Designing a nanobody against a toxin from Candidatus Microthrix parvicella

How does a binder grip a surface where hydrophobic side chains, charged groups and backbone lie side by side? This site on a Candidatus Microthrix parvicella toxin poses that problem: covering its greasy parts also strips water from polar neighbours, which then need new partners.

The target sequence is: MTGPRYELVPAALRHHIDIDDTLHAIDKALSEFHLDAEPPRRPHDRVLVIGPDRSGLLLEVVHIPTDTAYRVIHSMRLRPGTRAKYL

The starting nanobody is: QVQLVESGGGVVQAGGSLRLSCAASGSNVRINGMAWYRQAPGNVRRLVAAIFIFTGRINYEDSVRGRFTISRDNAENTVSLQMNSLKPEDTAIYYCNVNYRREGGDEPYNSWGQGTQVTVSS

The two are predicted to dock like this:
Amino acid sequence: MTGPRYELVPAALRHHIDIDDTLHAIDKALSEFHLDAEPPRRPHDRVLVIGPDRSGLLLEVVHIPTDTAYRVIHSMRLRPGTRAKYL
Amino acid sequence: QVQLVESGGGVVQAGGSLRLSCAASGSNVRINGMAWYRQAPGNVRRLVAAIFIFTGRINYEDSVRGRFTISRDNAENTVSLQMNSLKPEDTAIYYCNVNYRREGGDEPYNSWGQGTQVTVSS
Repeated sequence: MTGPRYELVPAALRHHIDIDDTLHAIDKALSEFHLDAEPPRRPHDRVLVIGPDRSGLLLEVVHIPTDTAYRVIHSMRLRPGTRAKYL
Repeated sequence: QVQLVESGGGVVQAGGSLRLSCAASGSNVRINGMAWYRQAPGNVRRLVAAIFIFTGRINYEDSVRGRFTISRDNAENTVSLQMNSLKPEDTAIYYCNVNYRREGGDEPYNSWGQGTQVTVSS
């Protein structure tokens, strides 16, 4: 086993971002934002990451951090609205 | 608002060391991350090192990895950059950056220091 551990929920696959690009963006993050839990709808704290894929294009990635793995719940190319709000 | 006080720049010979420090102050804010950027003449400002508060993750520009260490003092919201094995290519104005939001809000803000010159002579 040579790569980082990850868990993808179905929503993370909707925008067809390669998992290796998603993990690269988390590893090379330019920005991270803590998103507080909002029970019951959002029972877990989440992290919004803005970072580059392996070719340098910015992604927005949301994960739930765990001790052993990234639980990725969202990954897509950085949208202009998200860029304007967070960068 | 977050206010930043930088210190530690100067002139040093190649192979030397410097330590930059930046103290952040402000009330009713939640800090997301603290970072050092640098800008050489004629170039854009580029990330050198960042530390992210919630996860504790650290990111370094590849050219400084292994030579520079970013650290944070939890008690005083101070971020430091220990710069070892300095090269002439490290000559730049170094800027402290703090990304934060107000308590109860989700709008991110950035505060920037005024910059401190680091000059590495051969």

Numbering runs sequentially along each chain, not by an antibody scheme. Every structure and binding outcome here comes from computation rather than experiment. Each step edits the parent sequence, the best design so far. Residues belong to the binder unless assigned to the target.

Step 1. Problem: Is the N59D variant, edited in CDR2, a stronger binder? Solution: No, it is predicted to be far weaker. N59 rests against target K28 and hydrogen-bonds to the backbone of target A29. Aspartate cannot donate a side-chain hydrogen bond, and its charge may be unwelcome, but the variant cannot be placed reliably enough to tell.

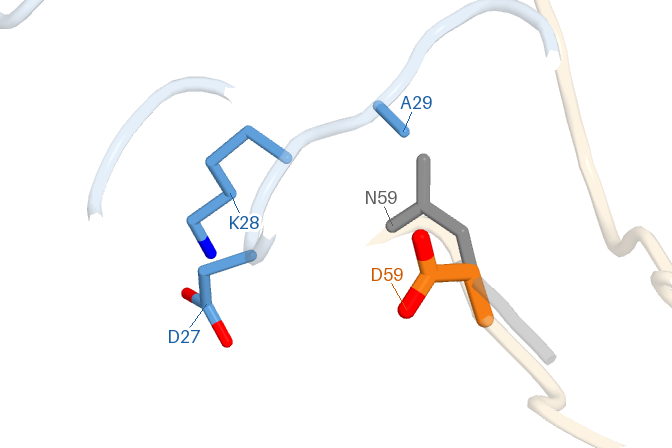
N59D near target D27, K28 and A29, with the old side chain gray, the new one orange and target residues blue. These views use one predicted model apiece and draw its polar contacts as dashes; the discussion ignores those that don't recur across predictions.

Step 2. Problem: Would P108L, in CDR3, compromise the binder's hold? Solution: Yes, a severe loss is predicted. P108 nestles against target F33, K85 and Y86, whereas the leucine variant has no dependable binding geometry. Proline's compact ring may both fit this patch and shape the loop.

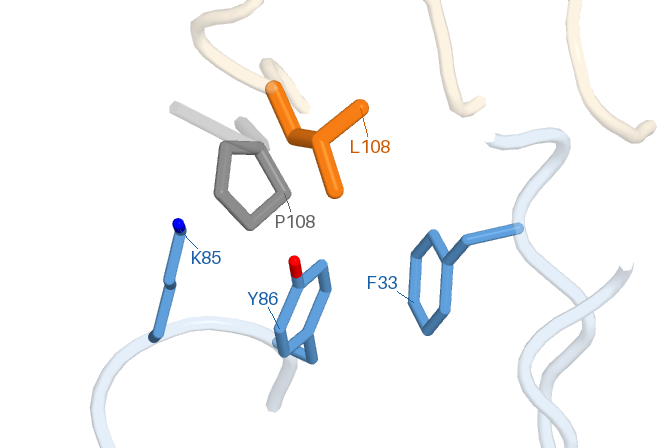
P108L with target F33, K85 and Y86.

Step 3. Problem: Does R30H, in CDR1, do anything to binding at all? Solution: Yes, it weakens predicted binding. R30 hydrogen-bonds to target H34 and forms a salt bridge with target D36. Histidine keeps no lasting contact, probably because it is shorter and mostly uncharged.

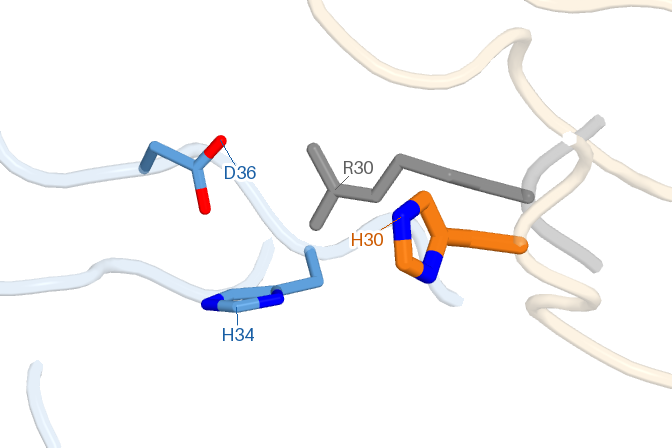
R30H with target H34 and D36.

Step 4. Problem: Should the CDR2 pair F54S and R57K keep, gain or lose binding? Solution: It is expected to lose a great deal. F54 lies against target H34 and V47, while R57 pairs with target D27 and E32 and hydrogen-bonds to target Y70 and the target I26 backbone. The variant's placement is uncertain, and losing either the aromatic ring or the branched guanidinium could be responsible.

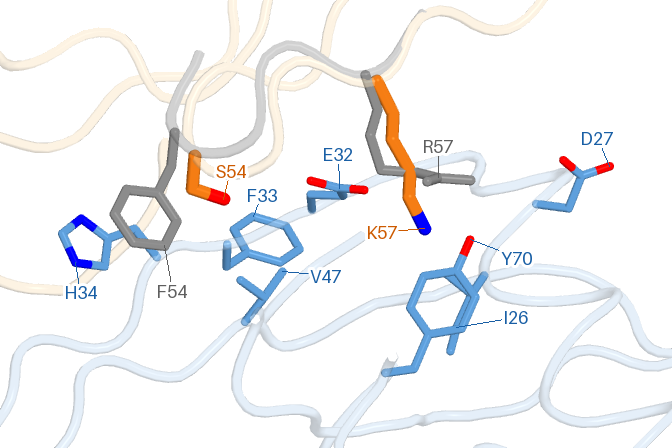
F54S and R57K, laid onto the parent's pose, with target I26, D27, E32, H34, V47 and Y70.

Step 5. Problem: The claim is that R101K, in CDR3, improves on the parent sequence. Agree or disagree? Solution: Agree, it is predicted to bind better. Lysine gives up arginine's packing against target H34, keeps the hydrogen bond to that residue's backbone, and adds a salt bridge with target D36. The new charge pair plausibly explains the gain, and R101K is carried forward.

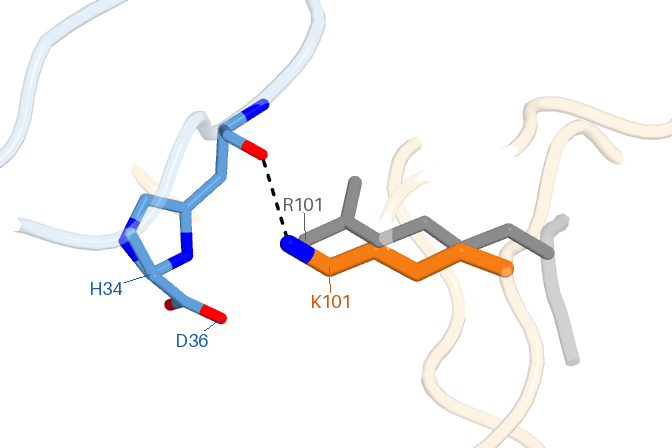
R101K with target H34 and D36.

Step 6. Problem: Is D106Y, in CDR3, worth making? Solution: Probably not; binding is predicted to fall. D106 sits near the like charges of target D36 and E38, so removing its charge looks attractive. Yet tyrosine finds no stable partner, and binder N32 loses its packing against target F33, suggesting that the bulky ring disturbs the surrounding fit.

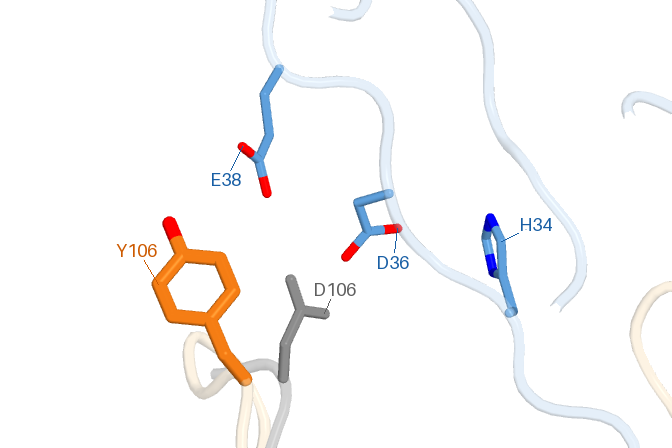
D106Y with target H34, D36 and E38.

Step 7. Problem: Do F52Y and F54V together, in CDR2, make a stronger binder? Solution: No, a far weaker one is predicted. F52 covers target A29 through E32, and F54 now meets target H34, D45, V47 and P65. Valine may be too small for that patch, but no trustworthy complex emerges, and this step cannot separate the edits.

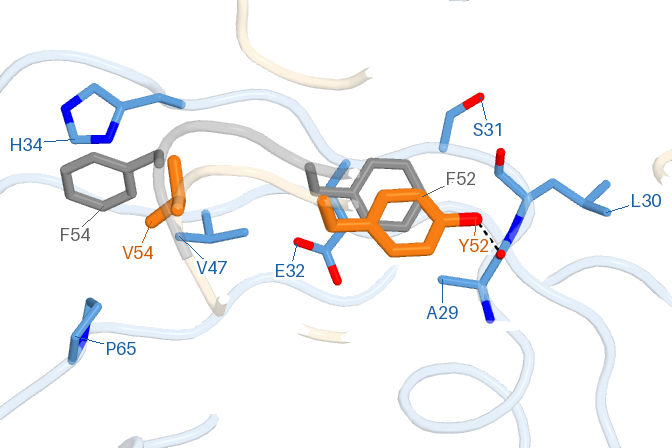
F52Y and F54V with target A29 through E32, H34, V47 and P65.

Step 8. Problem: Would N99K, in CDR3, loosen the binder's grip? Solution: Unlikely; the grip is predicted to tighten. N99 touches target F33, whereas the longer lysine reaches target L87. Meanwhile D106 settles against target L35 and D36 and hydrogen-bonds to the latter's backbone, so the benefit may be partly indirect. N99K joins the parent sequence.

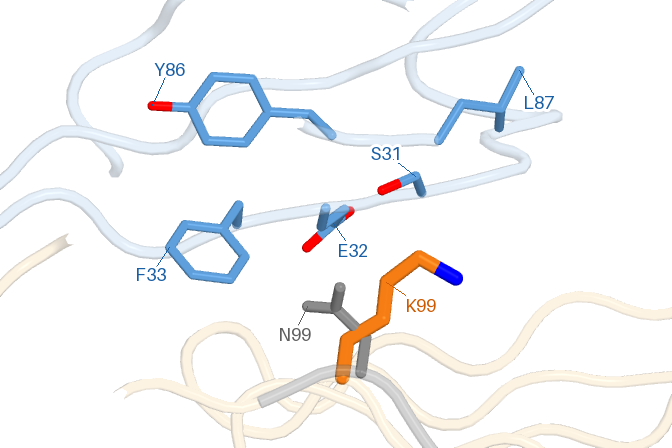
N99K with target S31, E32, F33, Y86 and L87.

Step 9. Problem: Do K99Q and D106G, both in CDR3, affect binding? Solution: Yes, computed binding weakens sharply. Glutamine trades target L87 for target S31 and F33, hydrogen-bonding to the serine. Glycine loses the contacts with target L35 and D36 and only grazes target K85. K101 also loses its salt bridge, though neither edit alone can be blamed here.

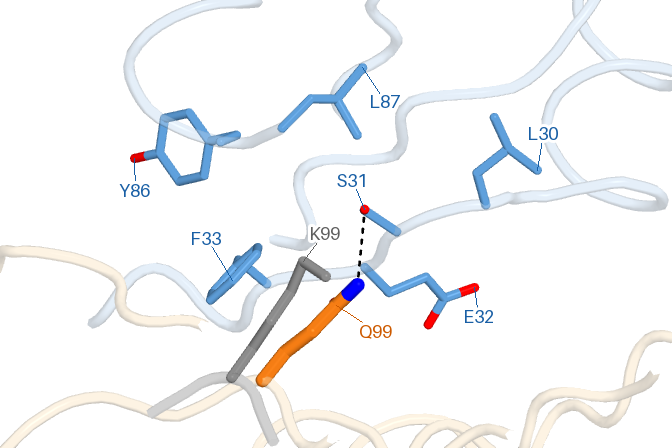
K99Q with target S31, F33 and L87.

Step 10. Problem: Is G33S in CDR1, with N59Y in CDR2, expected to keep, gain or lose binding? Solution: A gain is expected. Position 33 makes no persistent contact before or after. Y59 exchanges backbone hydrogen bonds to target K28 and A29 for packing against target L30, and R57 picks up target A29. The F52 contact with target A29, the D62 salt bridge to target K28 and the K99 contact with target L87 disappear. Covering leucine with an aromatic ring may outweigh these losses, but neither edit is tested alone. Both are carried forward.

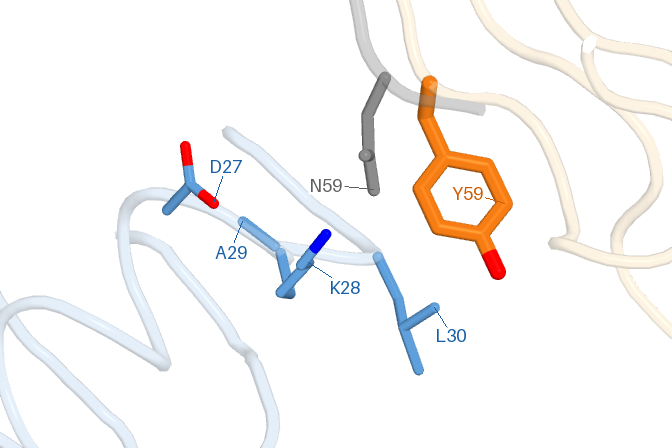
N59Y with target D27 through L30.

Step 11. Problem: The claim is that F52Y in CDR2, with D106R in CDR3, beats the parent sequence. Agree or disagree? Solution: Disagree; predicted binding is about equal. Y52 adds hydrogen bonds to the target backbone from A29 to S31, and R106 forms a salt bridge with target E38. Losing the D106 contacts and a K101 hydrogen bond to target H34 may offset this. The parent sequence stays.

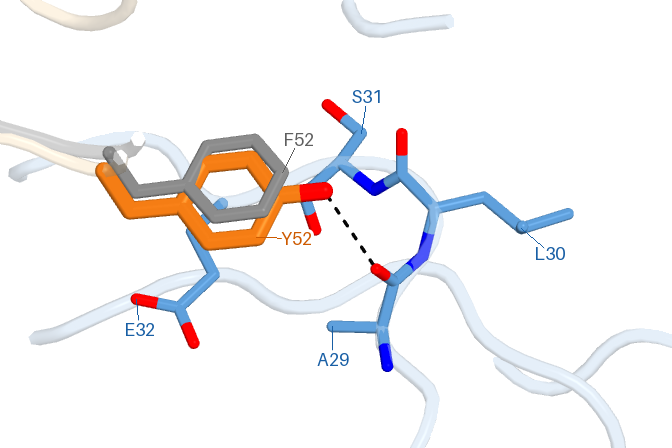
F52Y with target A29 through E32.

Step 12. Problem: Is F52Y worth pairing with N110D in CDR3? Solution: Not for binding; little change is expected, and neither edit is kept. Y52 hydrogen-bonds to the backbone of target A29 and L30, while R57 shifts from target A29 to target I26, apparently an even trade. Neither side chain at 110 steadily engages the target.

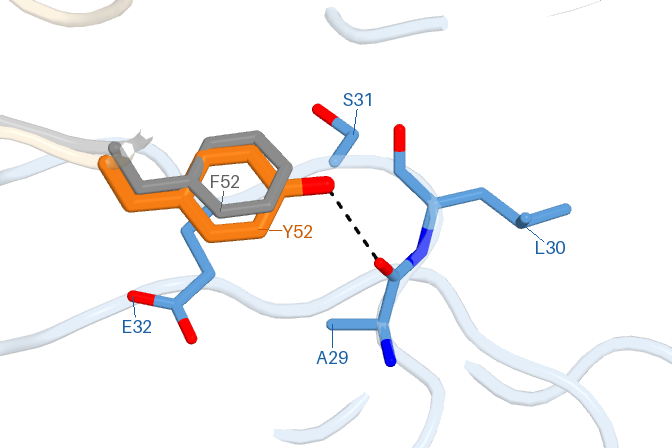
F52Y beside target A29, L30, S31 and E32.

Step 13. Problem: Do T55I in CDR2 and E107D in CDR3 give a stronger binder? Solution: No, a weaker one is predicted. Isoleucine lies against target E32 and V47 but lacks the hydroxyl for threonine's hydrogen bond to that glutamate. E107 merely brushes target K85, and D107 brushes target F33 too. The lost hydrogen bond is a plausible but unisolated cause.

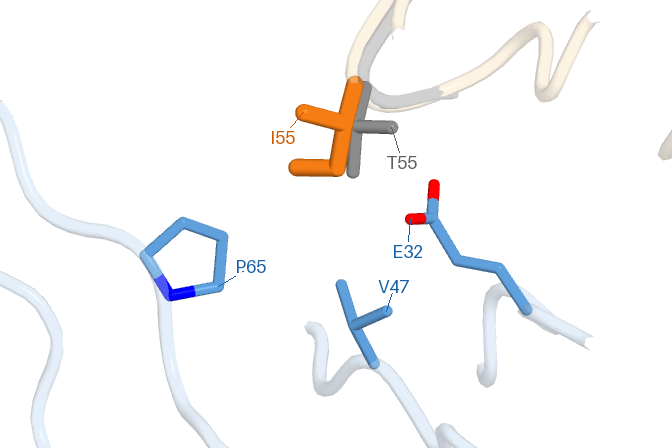
T55I with target E32, V47 and P65.

Step 14. Problem: Would F52Y alone compromise the hold? Solution: Unlikely; the modelled hold stays about the same. Tyrosine gains backbone hydrogen bonds to target A29 through S31 but stops packing against target L30. R57 leaves target A29 for target I26, D27 and Y70. The new bonds may only repay the cost of burying a hydroxyl, and F52 stays.

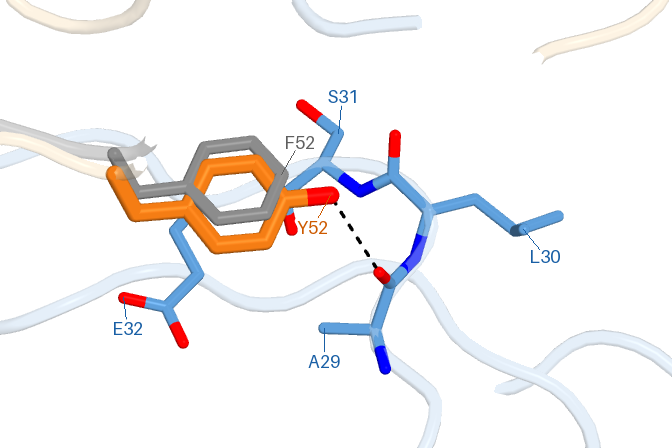
F52Y alongside target A29 through E32.

Step 15. Problem: Does F52M, in CDR2, change binding at all? Solution: Yes, predicted binding drops steeply. Methionine touches target L30, S31 and E32, just as phenylalanine does. K99 regains target L87, but T55 loses target V47 and R57 loses target A29. Since tyrosine is tolerated, a flat, rigid ring probably supports this region better than a flexible chain.

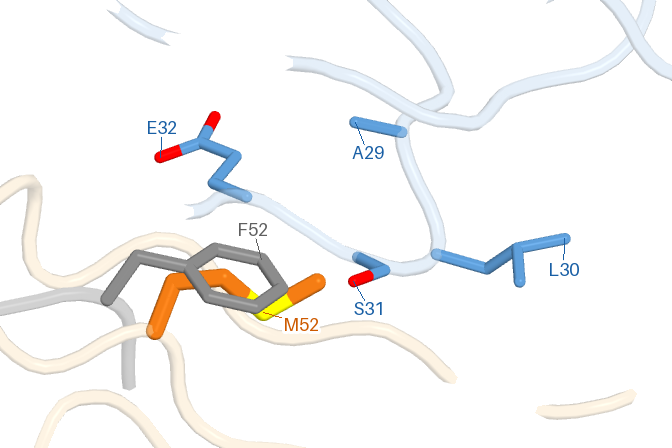
F52M with target A29 through E32.

Step 16. Problem: Should N110D alone keep, gain or lose binding? Solution: It is expected to keep it. Neither amide nor acid at this CDR3 position makes a lasting target contact, which likely explains the indifference. The edit is not adopted.

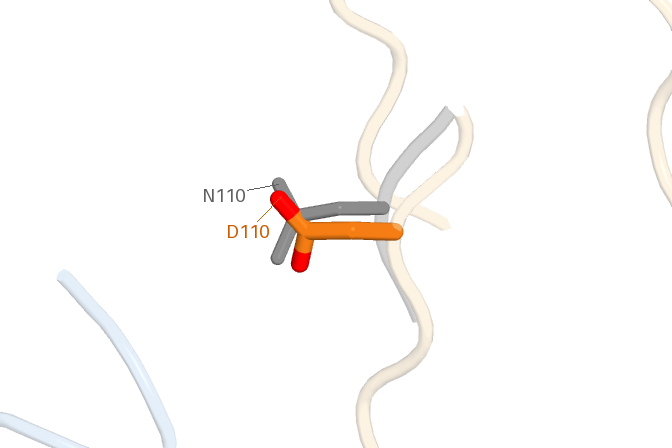
N110D, with no target residue close enough to draw.

Step 17. Problem: The claim is that D106G alone makes a better binder. Agree or disagree? Solution: Disagree; it is computed to be about equal, so D106 stays. Glycine gives up target L35 and D36 and only skims target F33, while K101 loses a hydrogen bond to target H34. Relief of repulsion from target D36 and E38 may compensate. This points toward K99Q as the trouble in step 9, although the parent sequence differs.

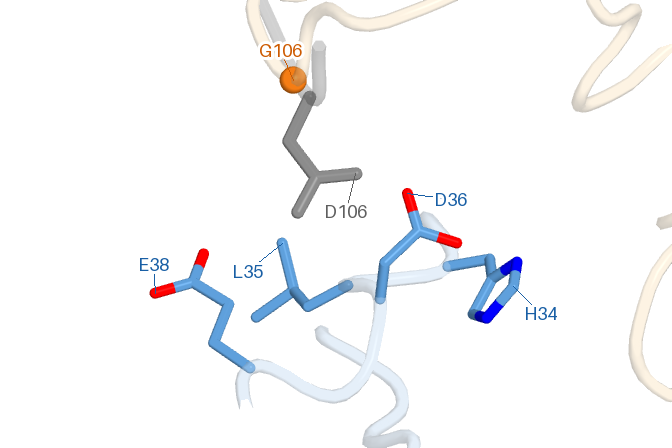
D106G with target H34, L35, D36 and E38.

The best design comes from step 10, carries G33S, N59Y, N99K and R101K, and is predicted to bind far better than the start, with a confidently modelled interface.

Its sequence is: QVQLVESGGGVVQAGGSLRLSCAASGSNVRINSMAWYRQAPGNVRRLVAAIFIFTGRIYYEDSVRGRFTISRDNAENTVSLQMNSLKPEDTAIYYCNVKYKREGGDEPYNSWGQGTQVTVSS

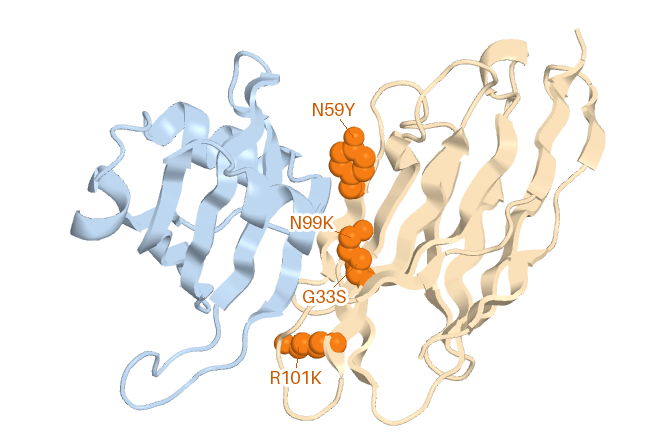
The final complex, with the target pale blue, the binder pale orange and side chains that differ from the start as orange spheres.

What, then, does this target want? The predictions favor an aromatic ring at binder position 52 over target L30 through E32, and proline at 108 against target F33, K85 and Y86. They favor positive charges around target D36, supplied by R30 and K101, and lysine at 99, although it keeps no steady contact in the final model. Paired edits give more tentative support to F54 against target H34, V47 and P65, to T55 and R57 as polar partners for target E32, and to Y59 over target L30, accompanied by S33.

The predictions disfavor aspartate at 59, methionine at 52, histidine at 30, leucine at 108 and tyrosine at 106. Extra hydrogen bonds from position 52, or an acid at 110, bring no predicted gain.